The surface we're looking at belongs to dihydrofolate reductase from Desulfuromonadales. It is a hydrophobic patch formed by helices and loops, with charged residues around its edge, and our binder, a nanobody, covers it with all three CDR loops.

Here is the target: MLISIIVAMAQNRVIGRDGDMPWHLPADLQRFKQITMGQTLLMGRKTYQSIGRPLPGRKTIILSRNPGFSVAGCRVVSTLVEGISACQTEQLFICGGEEVFRQALQLAEKIYLTELLQEVEGDTFFPQLPTGHFHASHSEELVDNDQPCRYSILEKITTRA

And here is the starting binder: QVQLQESGGGLVQAGGSLRLSCAASGTNRRISRMGWYRQAPGKEREFVATIRRSGSTKYADSVKGRFTISRDNAKNTVYLQMNSLKPEDTAVYYCAVTLGIYDYTEYWGQGTQVTVSS

In silico complex, binder last:
Amino acid sequence: MLISIIVAMAQNRVIGRDGDMPWHLPADLQRFKQITMGQTLLMGRKTYQSIGRPLPGRKTIILSRNPGFSVAGCRVVSTLVEGISACQTEQLFICGGEEVFRQALQLAEKIYLTELLQEVEGDTFFPQLPTGHFHASHSEELVDNDQPCRYSILEKITTRA
Amino acid sequence: QVQLQESGGGLVQAGGSLRLSCAASGTNRRISRMGWYRQAPGKEREFVATIRRSGSTKYADSVKGRFTISRDNAKNTVYLQMNSLKPEDTAVYYCAVTLGIYDYTEYWGQGTQVTVSS
Repeated sequence: MLISIIVAMAQNRVIGRDGDMPWHLPADLQRFKQITMGQTLLMGRKTYQSIGRPLPGRKTIILSRNPGFSVAGCRVVSTLVEGISACQTEQLFICGGEEVFRQALQLAEKIYLTELLQEVEGDTFFPQLPTGHFHASHSEELVDNDQPCRYSILEKITTRA
Repeated sequence: QVQLQESGGGLVQAGGSLRLSCAASGTNRRISRMGWYRQAPGKEREFVATIRRSGSTKYADSVKGRFTISRDNAKNTVYLQMNSLKPEDTAVYYCAVTLGIYDYTEYWGQGTQVTVSS
């Protein structure tokens, strides 16, 4: 089972504002759907509330420390490790928010990263990557809804056999 | 079920102004994106403007500088202030919304007529 992060961020690393993404990138949304279809999404409670329902064709795991929190059709777990253990699909996609990303960076083997090449005001951020721990196996520049973007697939560097 | 109620359409002379409103009801989910589209007789429906819950906006080139989209998140209402109206702006204007940040499902209003006379 492969642990991946999937994230879109602004040039200043903003990922959210007031429980929303402060941009509209329809091609990126379609790519998110294509990459994650048939797989498992893991997210924090606040990210789930911003989505508002289980996304069709994906299994949903919600990380919450509130023992009374439940959602029909979703698995609720109290730790990231518990969520990883509950995944029954080939890939687990960690899709936010900020605290869940911070924990996941220690475990992720791939990062599907979209960068809006513009600074944006926001209140949540994607954590800095540790220098030298990831390399781009794919990188392309594109325009999405008139917004210049960079899409990258980052893979964990293995320096030993 | 999400229900959209548009208002503010009508007849106006060229150079005039109108303000469209669209109130969304029937859901407890956050409305991620709200927007306006229009369809002139014999033409395909076209994008006019969108606004996200965060305040991020996008406009069609044909309306930039003349139209302003805004929203009131407490009322789940989107507005389109239309200034310097031209006969080419004559169309049925439709409100559309999406719920949640990764949900592609769009909910549409019935439309309101805007007619700009010379």

Numbering runs sequentially along each chain, with no antibody scheme. Every structure and every effect on binding here comes from a computational prediction, and none has been measured.

## Mutant 1: S56K

What happens to predicted binding with S56K is that it goes down. In CDR2, the binder's S56 rests against target P22 and hydrogen bonds to its backbone. A long lysine probably can't reproduce that close fit, though the mutant can't be placed reliably enough to tell. We keep the starting design.

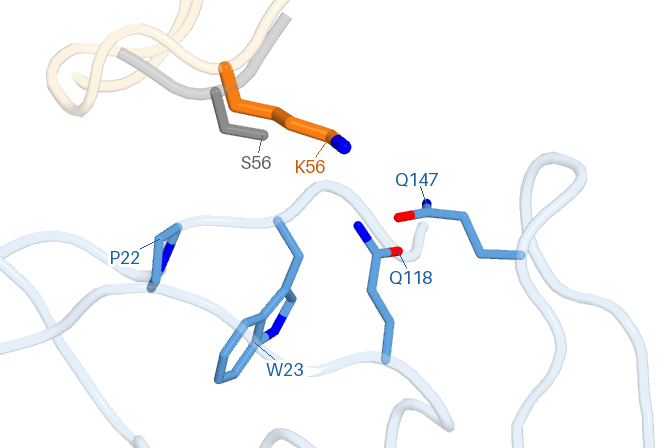
S56K with target P22 and W23, the old side chain in gray, the new one in orange and the target's residues in blue. These views use one predicted model apiece and draw its polar contacts as dashes; the description keeps to bonds found in a majority of the models.

## Mutant 2: R29V+G100R

In the R29V+G100R mutant, the binder's modelled hold on the target is much weaker. R29, in CDR1, hydrogen bonds to the backbone of target I51 and lies against target G52 and R53. G100, in CDR3, just grazes target S50 and I51. Valine's side chain can't make that bond, and arginine may crowd the loop, but with no dependable structure we can't divide the blame.

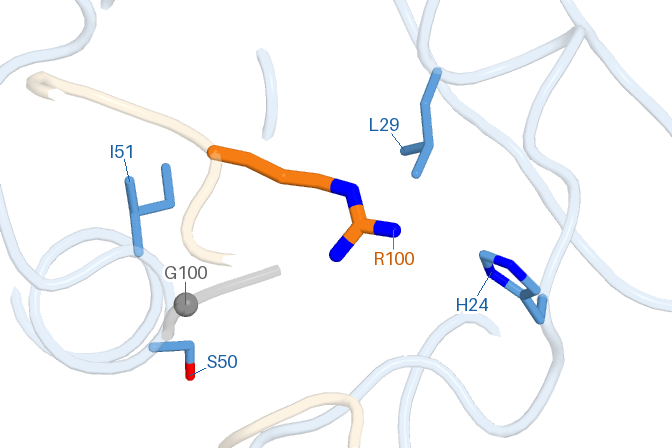
G100R, overlaid on the earlier design's pose, with target H24, L29, S50 and I51.

## Mutant 3: R52K+I101W

Relative to the best design so far, R52K+I101W is predicted to be very detrimental to binding. R52, in CDR2, forms a salt bridge with target D20 and hydrogen bonds to the backbone of target M21 and W23. I101, in CDR3, nestles among target D20, M21, S50 and I51. The new contacts are uncertain: tryptophan may be too bulky, or lysine may miss arginine's bonds.

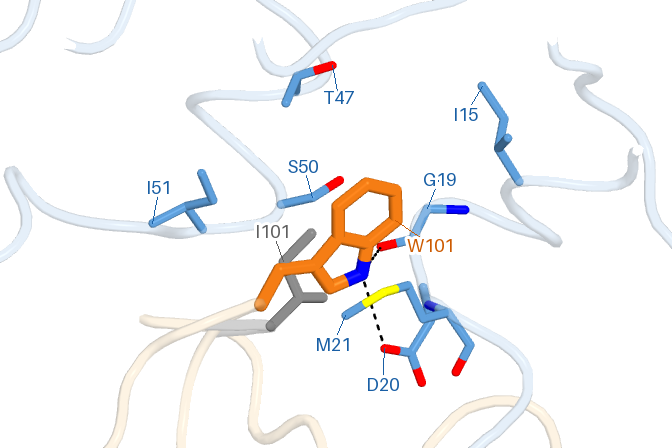
I101W with target D20, M21, S50 and I51.

## Mutant 4: G100R+D103T

If G100R+D103T were made, we would expect binding to be badly compromised. No convincing complex emerges. Threonine lacks the charge that CDR3's D103 uses to pair with target R53, and arginine again replaces the tiny glycine. Either could be costly.

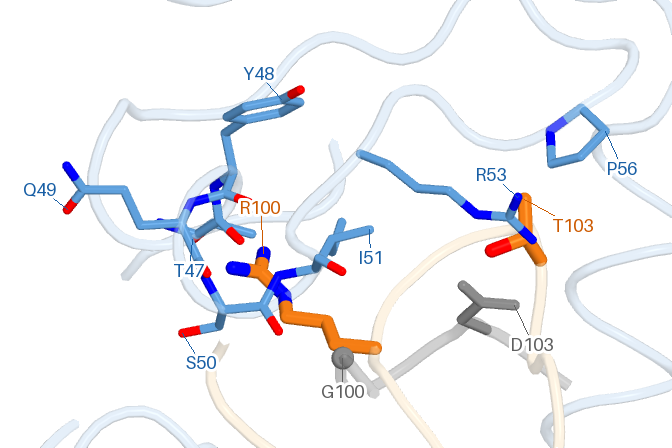
G100R+D103T, overlaid on the earlier design's pose, with target S50, I51 and R53.

## Mutant 5: S54R+K58E

So here's the deal with S54R+K58E: it is predicted to bind far worse. In CDR2, S54 sits against target R17, D20 and P22, while K58 forms a salt bridge with target D146. The mutant's position is unresolved, but both mutations could bring like charges together, arginine near target R17 and glutamate near target D146.

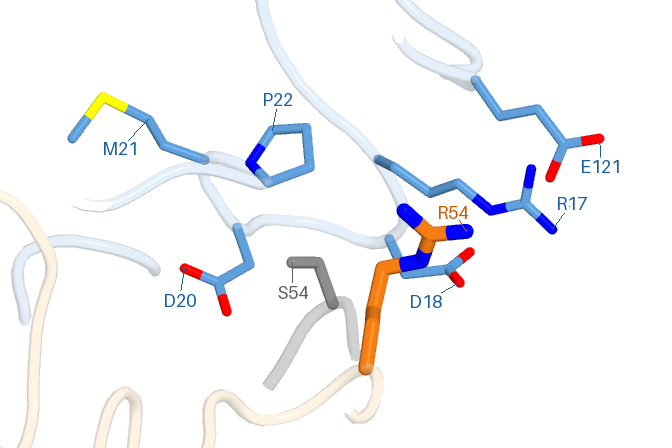
S54R with target R17, D20 and P22.

## Mutant 6: R33Q+R52I

By the calculation, R33Q+R52I appears to boost binding. In CDR1, R33 simply leans on target H24, and glutamine adds a hydrogen bond to it. The binder's I52 gives up arginine's salt bridge and hydrogen bonds, and lies against target P22 and W23, rings that suit a nonpolar side chain.

Target D20 now pairs with the binder's R30 and R53, although it loses its hydrogen bonds to the CDR2 backbone. We can't credit either mutation alone, and both carry forward in the new best design so far.

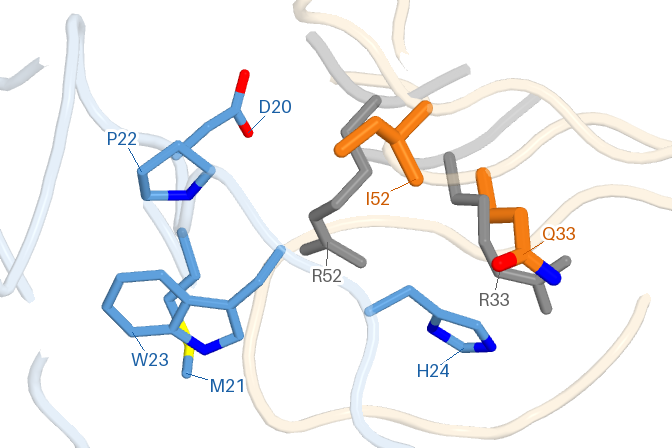
R33Q+R52I with target D20, P22, W23 and H24.

## Mutant 7: R29K+Q33D

With R29K+Q33D, predicted binding goes down sharply. Lysine keeps the charge of the binder's R29 but may not keep its bond to the target I51 backbone. Aspartate is shorter than Q33 and may fall short of target H24. Both ideas are guesses, since we have no trustworthy pose.

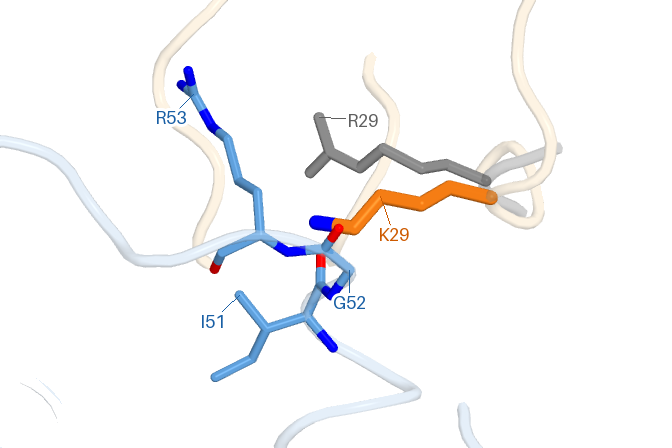
R29K, overlaid on the earlier design's pose, with target I51, G52 and R53.

## Mutant 8: R29E

In the R29E mutant, the computed hold on the target is far weaker. The binder's R29 sits near another positive charge, target R53, so you might expect a reversal to help. Yet no clear binding arrangement appears. Arginine's packing and its hydrogen bond to the target backbone plausibly outweigh the repulsion.

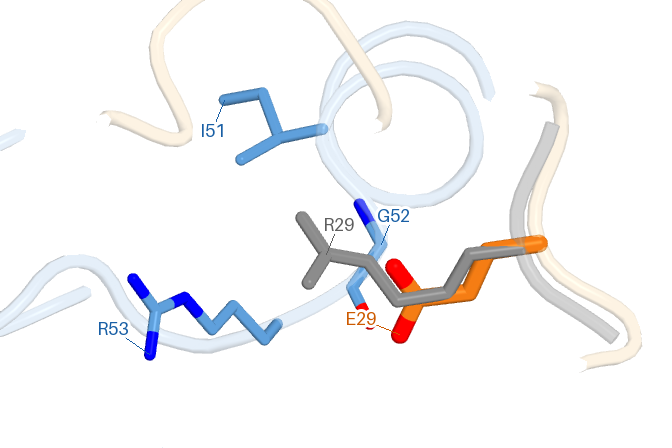
R29E, overlaid on the earlier design's pose, with target I51, G52 and R53.

## Mutant 9: K58R

K58R is expected to be strongly detrimental compared with the best design so far. The binder's K58 hydrogen bonds to target N145 and pairs with target D146. Arginine keeps the charge, yet the mutant finds no reliable placement, which suggests that lysine's size and compact tip matter too.

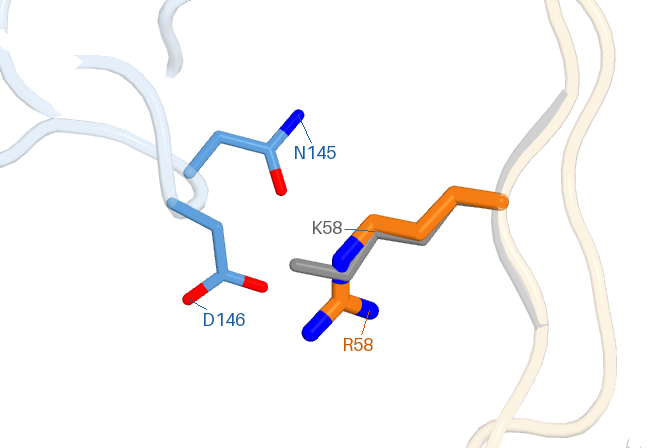
K58R, overlaid on the earlier design's pose, with target N145 and D146.

## Mutant 10: I101V

If I101V were made, the prediction is that binding would suffer greatly. Valine keeps isoleucine's contacts with target M21, S50 and I51, including the backbone hydrogen bond with S50, but no longer reaches target D20. It may underfill the site, though that small difference hardly explains so large a drop.

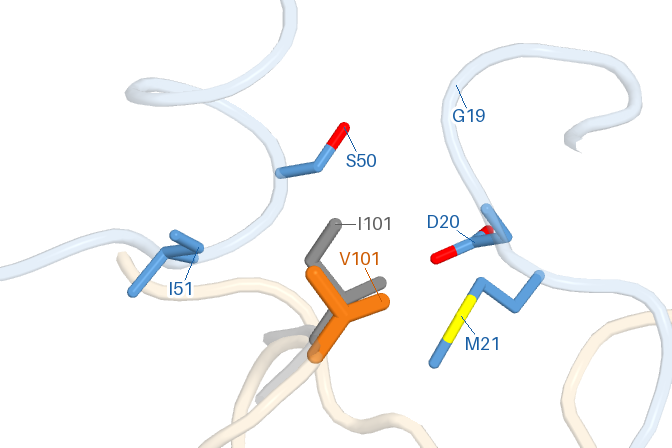
I101V with target D20, M21, S50 and I51.

## Mutant 11: G100S

Here's the deal with G100S: it is modelled to bind much worse. The binder's G100 only brushes target S50 and I51, and serine's contacts can't be established, so contacts don't explain this. Perhaps the loop needs glycine's flexibility or lacks room for a side chain, which would also fit the G100R mutants.

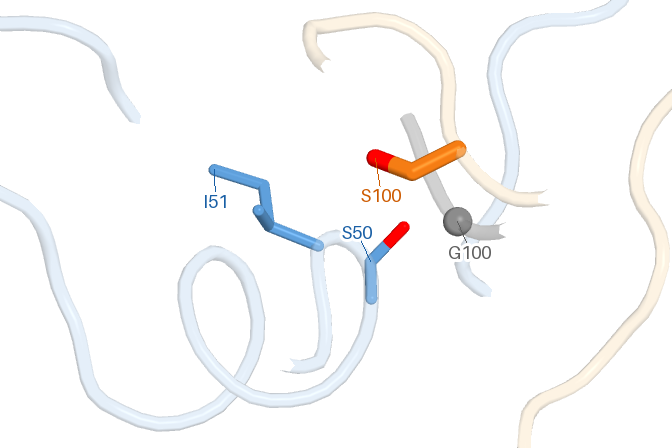
G100S with target S50 and I51.

## Mutant 12: R29G+I52V

In the prediction, R29G+I52V appears to compromise binding severely. Glycine removes the side chain that engages target I51, G52 and R53, and valine offers less surface to target P22 and W23. Without a credible complex, their shares remain unknown.

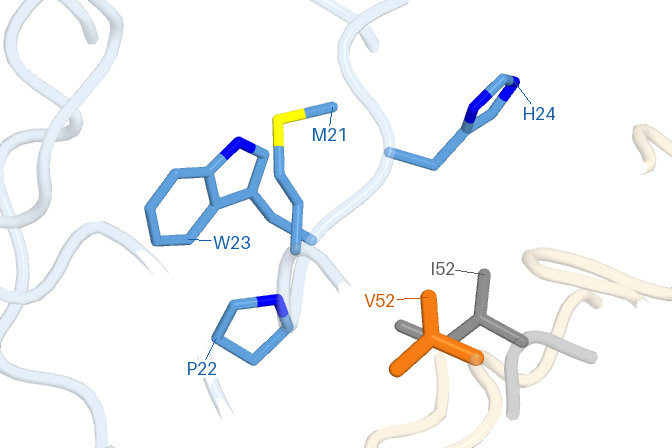
I52V with target P22 and W23.

## Mutant 13: I101L+Y102L

What happens to computed binding with I101L+Y102L is that it falls. The binder's L101 keeps the same partners as isoleucine. Next door, Y102 touches target M21, L29, F32 and I51, and leucine loses the contact with L29. The broad aromatic ring may fill this hydrophobic patch better, but the altered shape at 101 could also contribute.

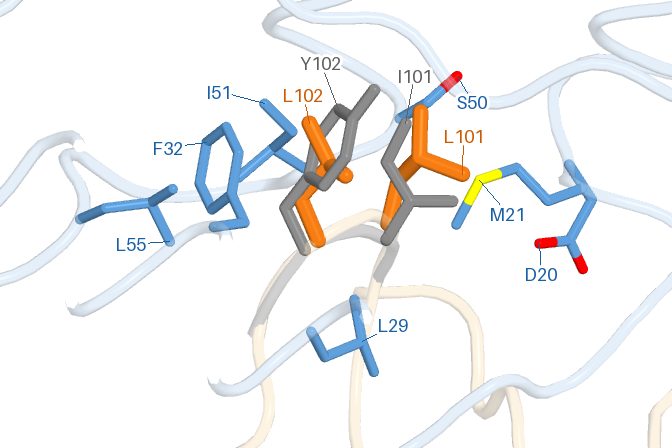
I101L+Y102L with target M21, L29, F32 and I51.

## Mutant 14: D103T

In the D103T mutant, the binder's predicted hold is much weaker. This time the mutation comes without G100R. The binder's D103 forms a salt bridge with target R53 and touches target L55. Threonine's placement is uncertain, but losing the negative charge is a likely cause.

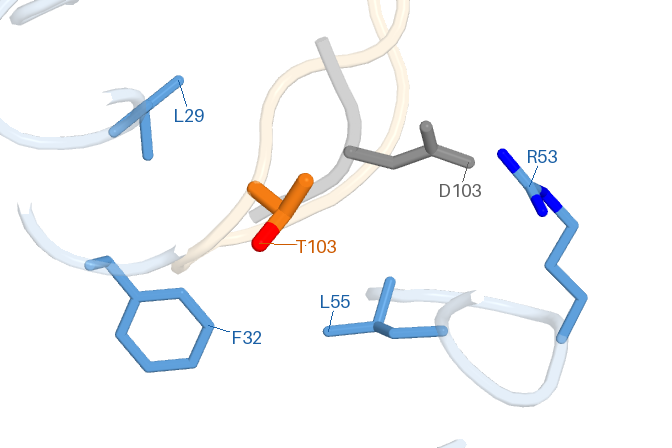
D103T with target R53 and L55.

## Mutant 15: Y104I

Relative to the best design so far, Y104I is predicted to be highly beneficial. In CDR3, Y104 lies against target L29 and K33 and hydrogen bonds to that lysine. Isoleucine gives up the bond but keeps both neighbours, while the binder's Y102 gains a hydrogen bond to the backbone of target C95. A smaller aliphatic side chain may let the loop settle better. Y104I carries forward.

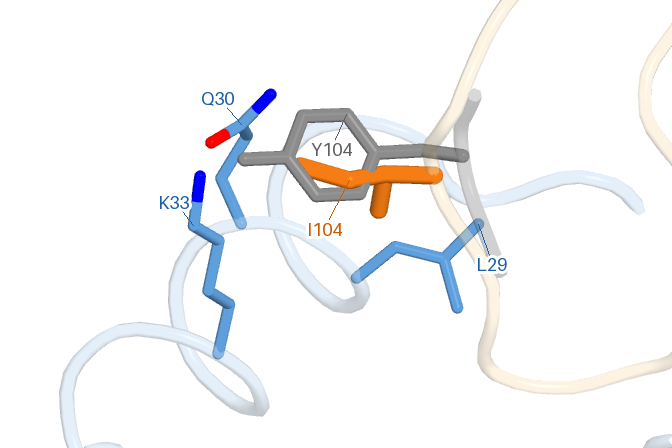
Y104I with target L29, Q30 and K33.

## Mutant 16: Q33L

If Q33L were made, we would expect binding to improve. Leucine stays against target H24 without glutamine's hydrogen bond, and the bond from binder Y102 to target C95 disappears too. Those losses don't explain a gain, but leucine may cost less to bury against the histidine ring. We keep Q33L.

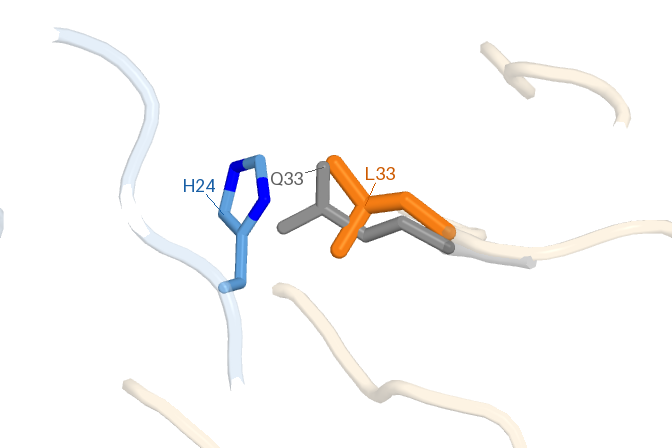
Q33L with target H24.

## What this target wants

The best design overall is R33L+R52I+Y104I, with a confidently modelled interface and far better predicted binding than the start.

Here is its sequence: QVQLQESGGGLVQAGGSLRLSCAASGTNRRISLMGWYRQAPGKEREFVATIIRSGSTKYADSVKGRFTISRDNAKNTVYLQMNSLKPEDTAVYYCAVTLGIYDITEYWGQGTQVTVSS

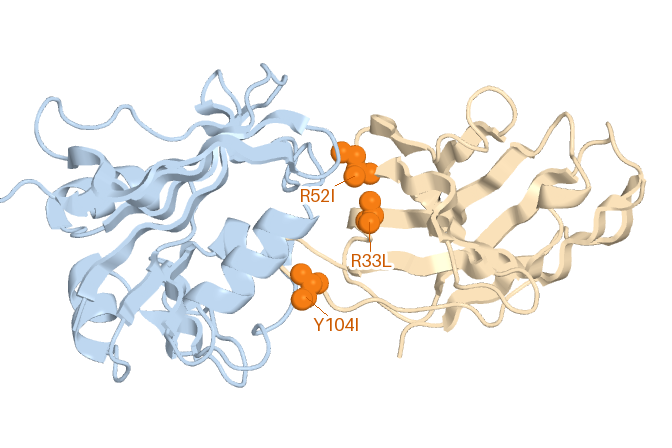
The whole final complex, with the target in pale blue, the binder in pale orange and the side chains that differ from the start as orange spheres.

The predictions favor well-fitted hydrophobic side chains in CDR3: isoleucine at 101 against target M21, S50 and I51, probably an aromatic ring at 102 by target F32, and isoleucine at 104 against target L29 and K33, with glycine kept at 100. Along target P22, W23 and H24, they favor leucine at binder position 33 and isoleucine at 52, although the latter is never tested alone.

Around that core, they favor keeping binder R29 at the target I51 backbone, binder K58 at target D146 and binder D103 at target R53. The binder's R30 and R53 pair with target D20, but no mutant probes them.

They argue against removing or reversing the charges at binder positions 29, 58 and 103, putting lysine at 56, or adding a side chain at 100. And they warn against assuming that a similar residue is a safe one, since K58R and I101V each bring a large loss in predicted binding.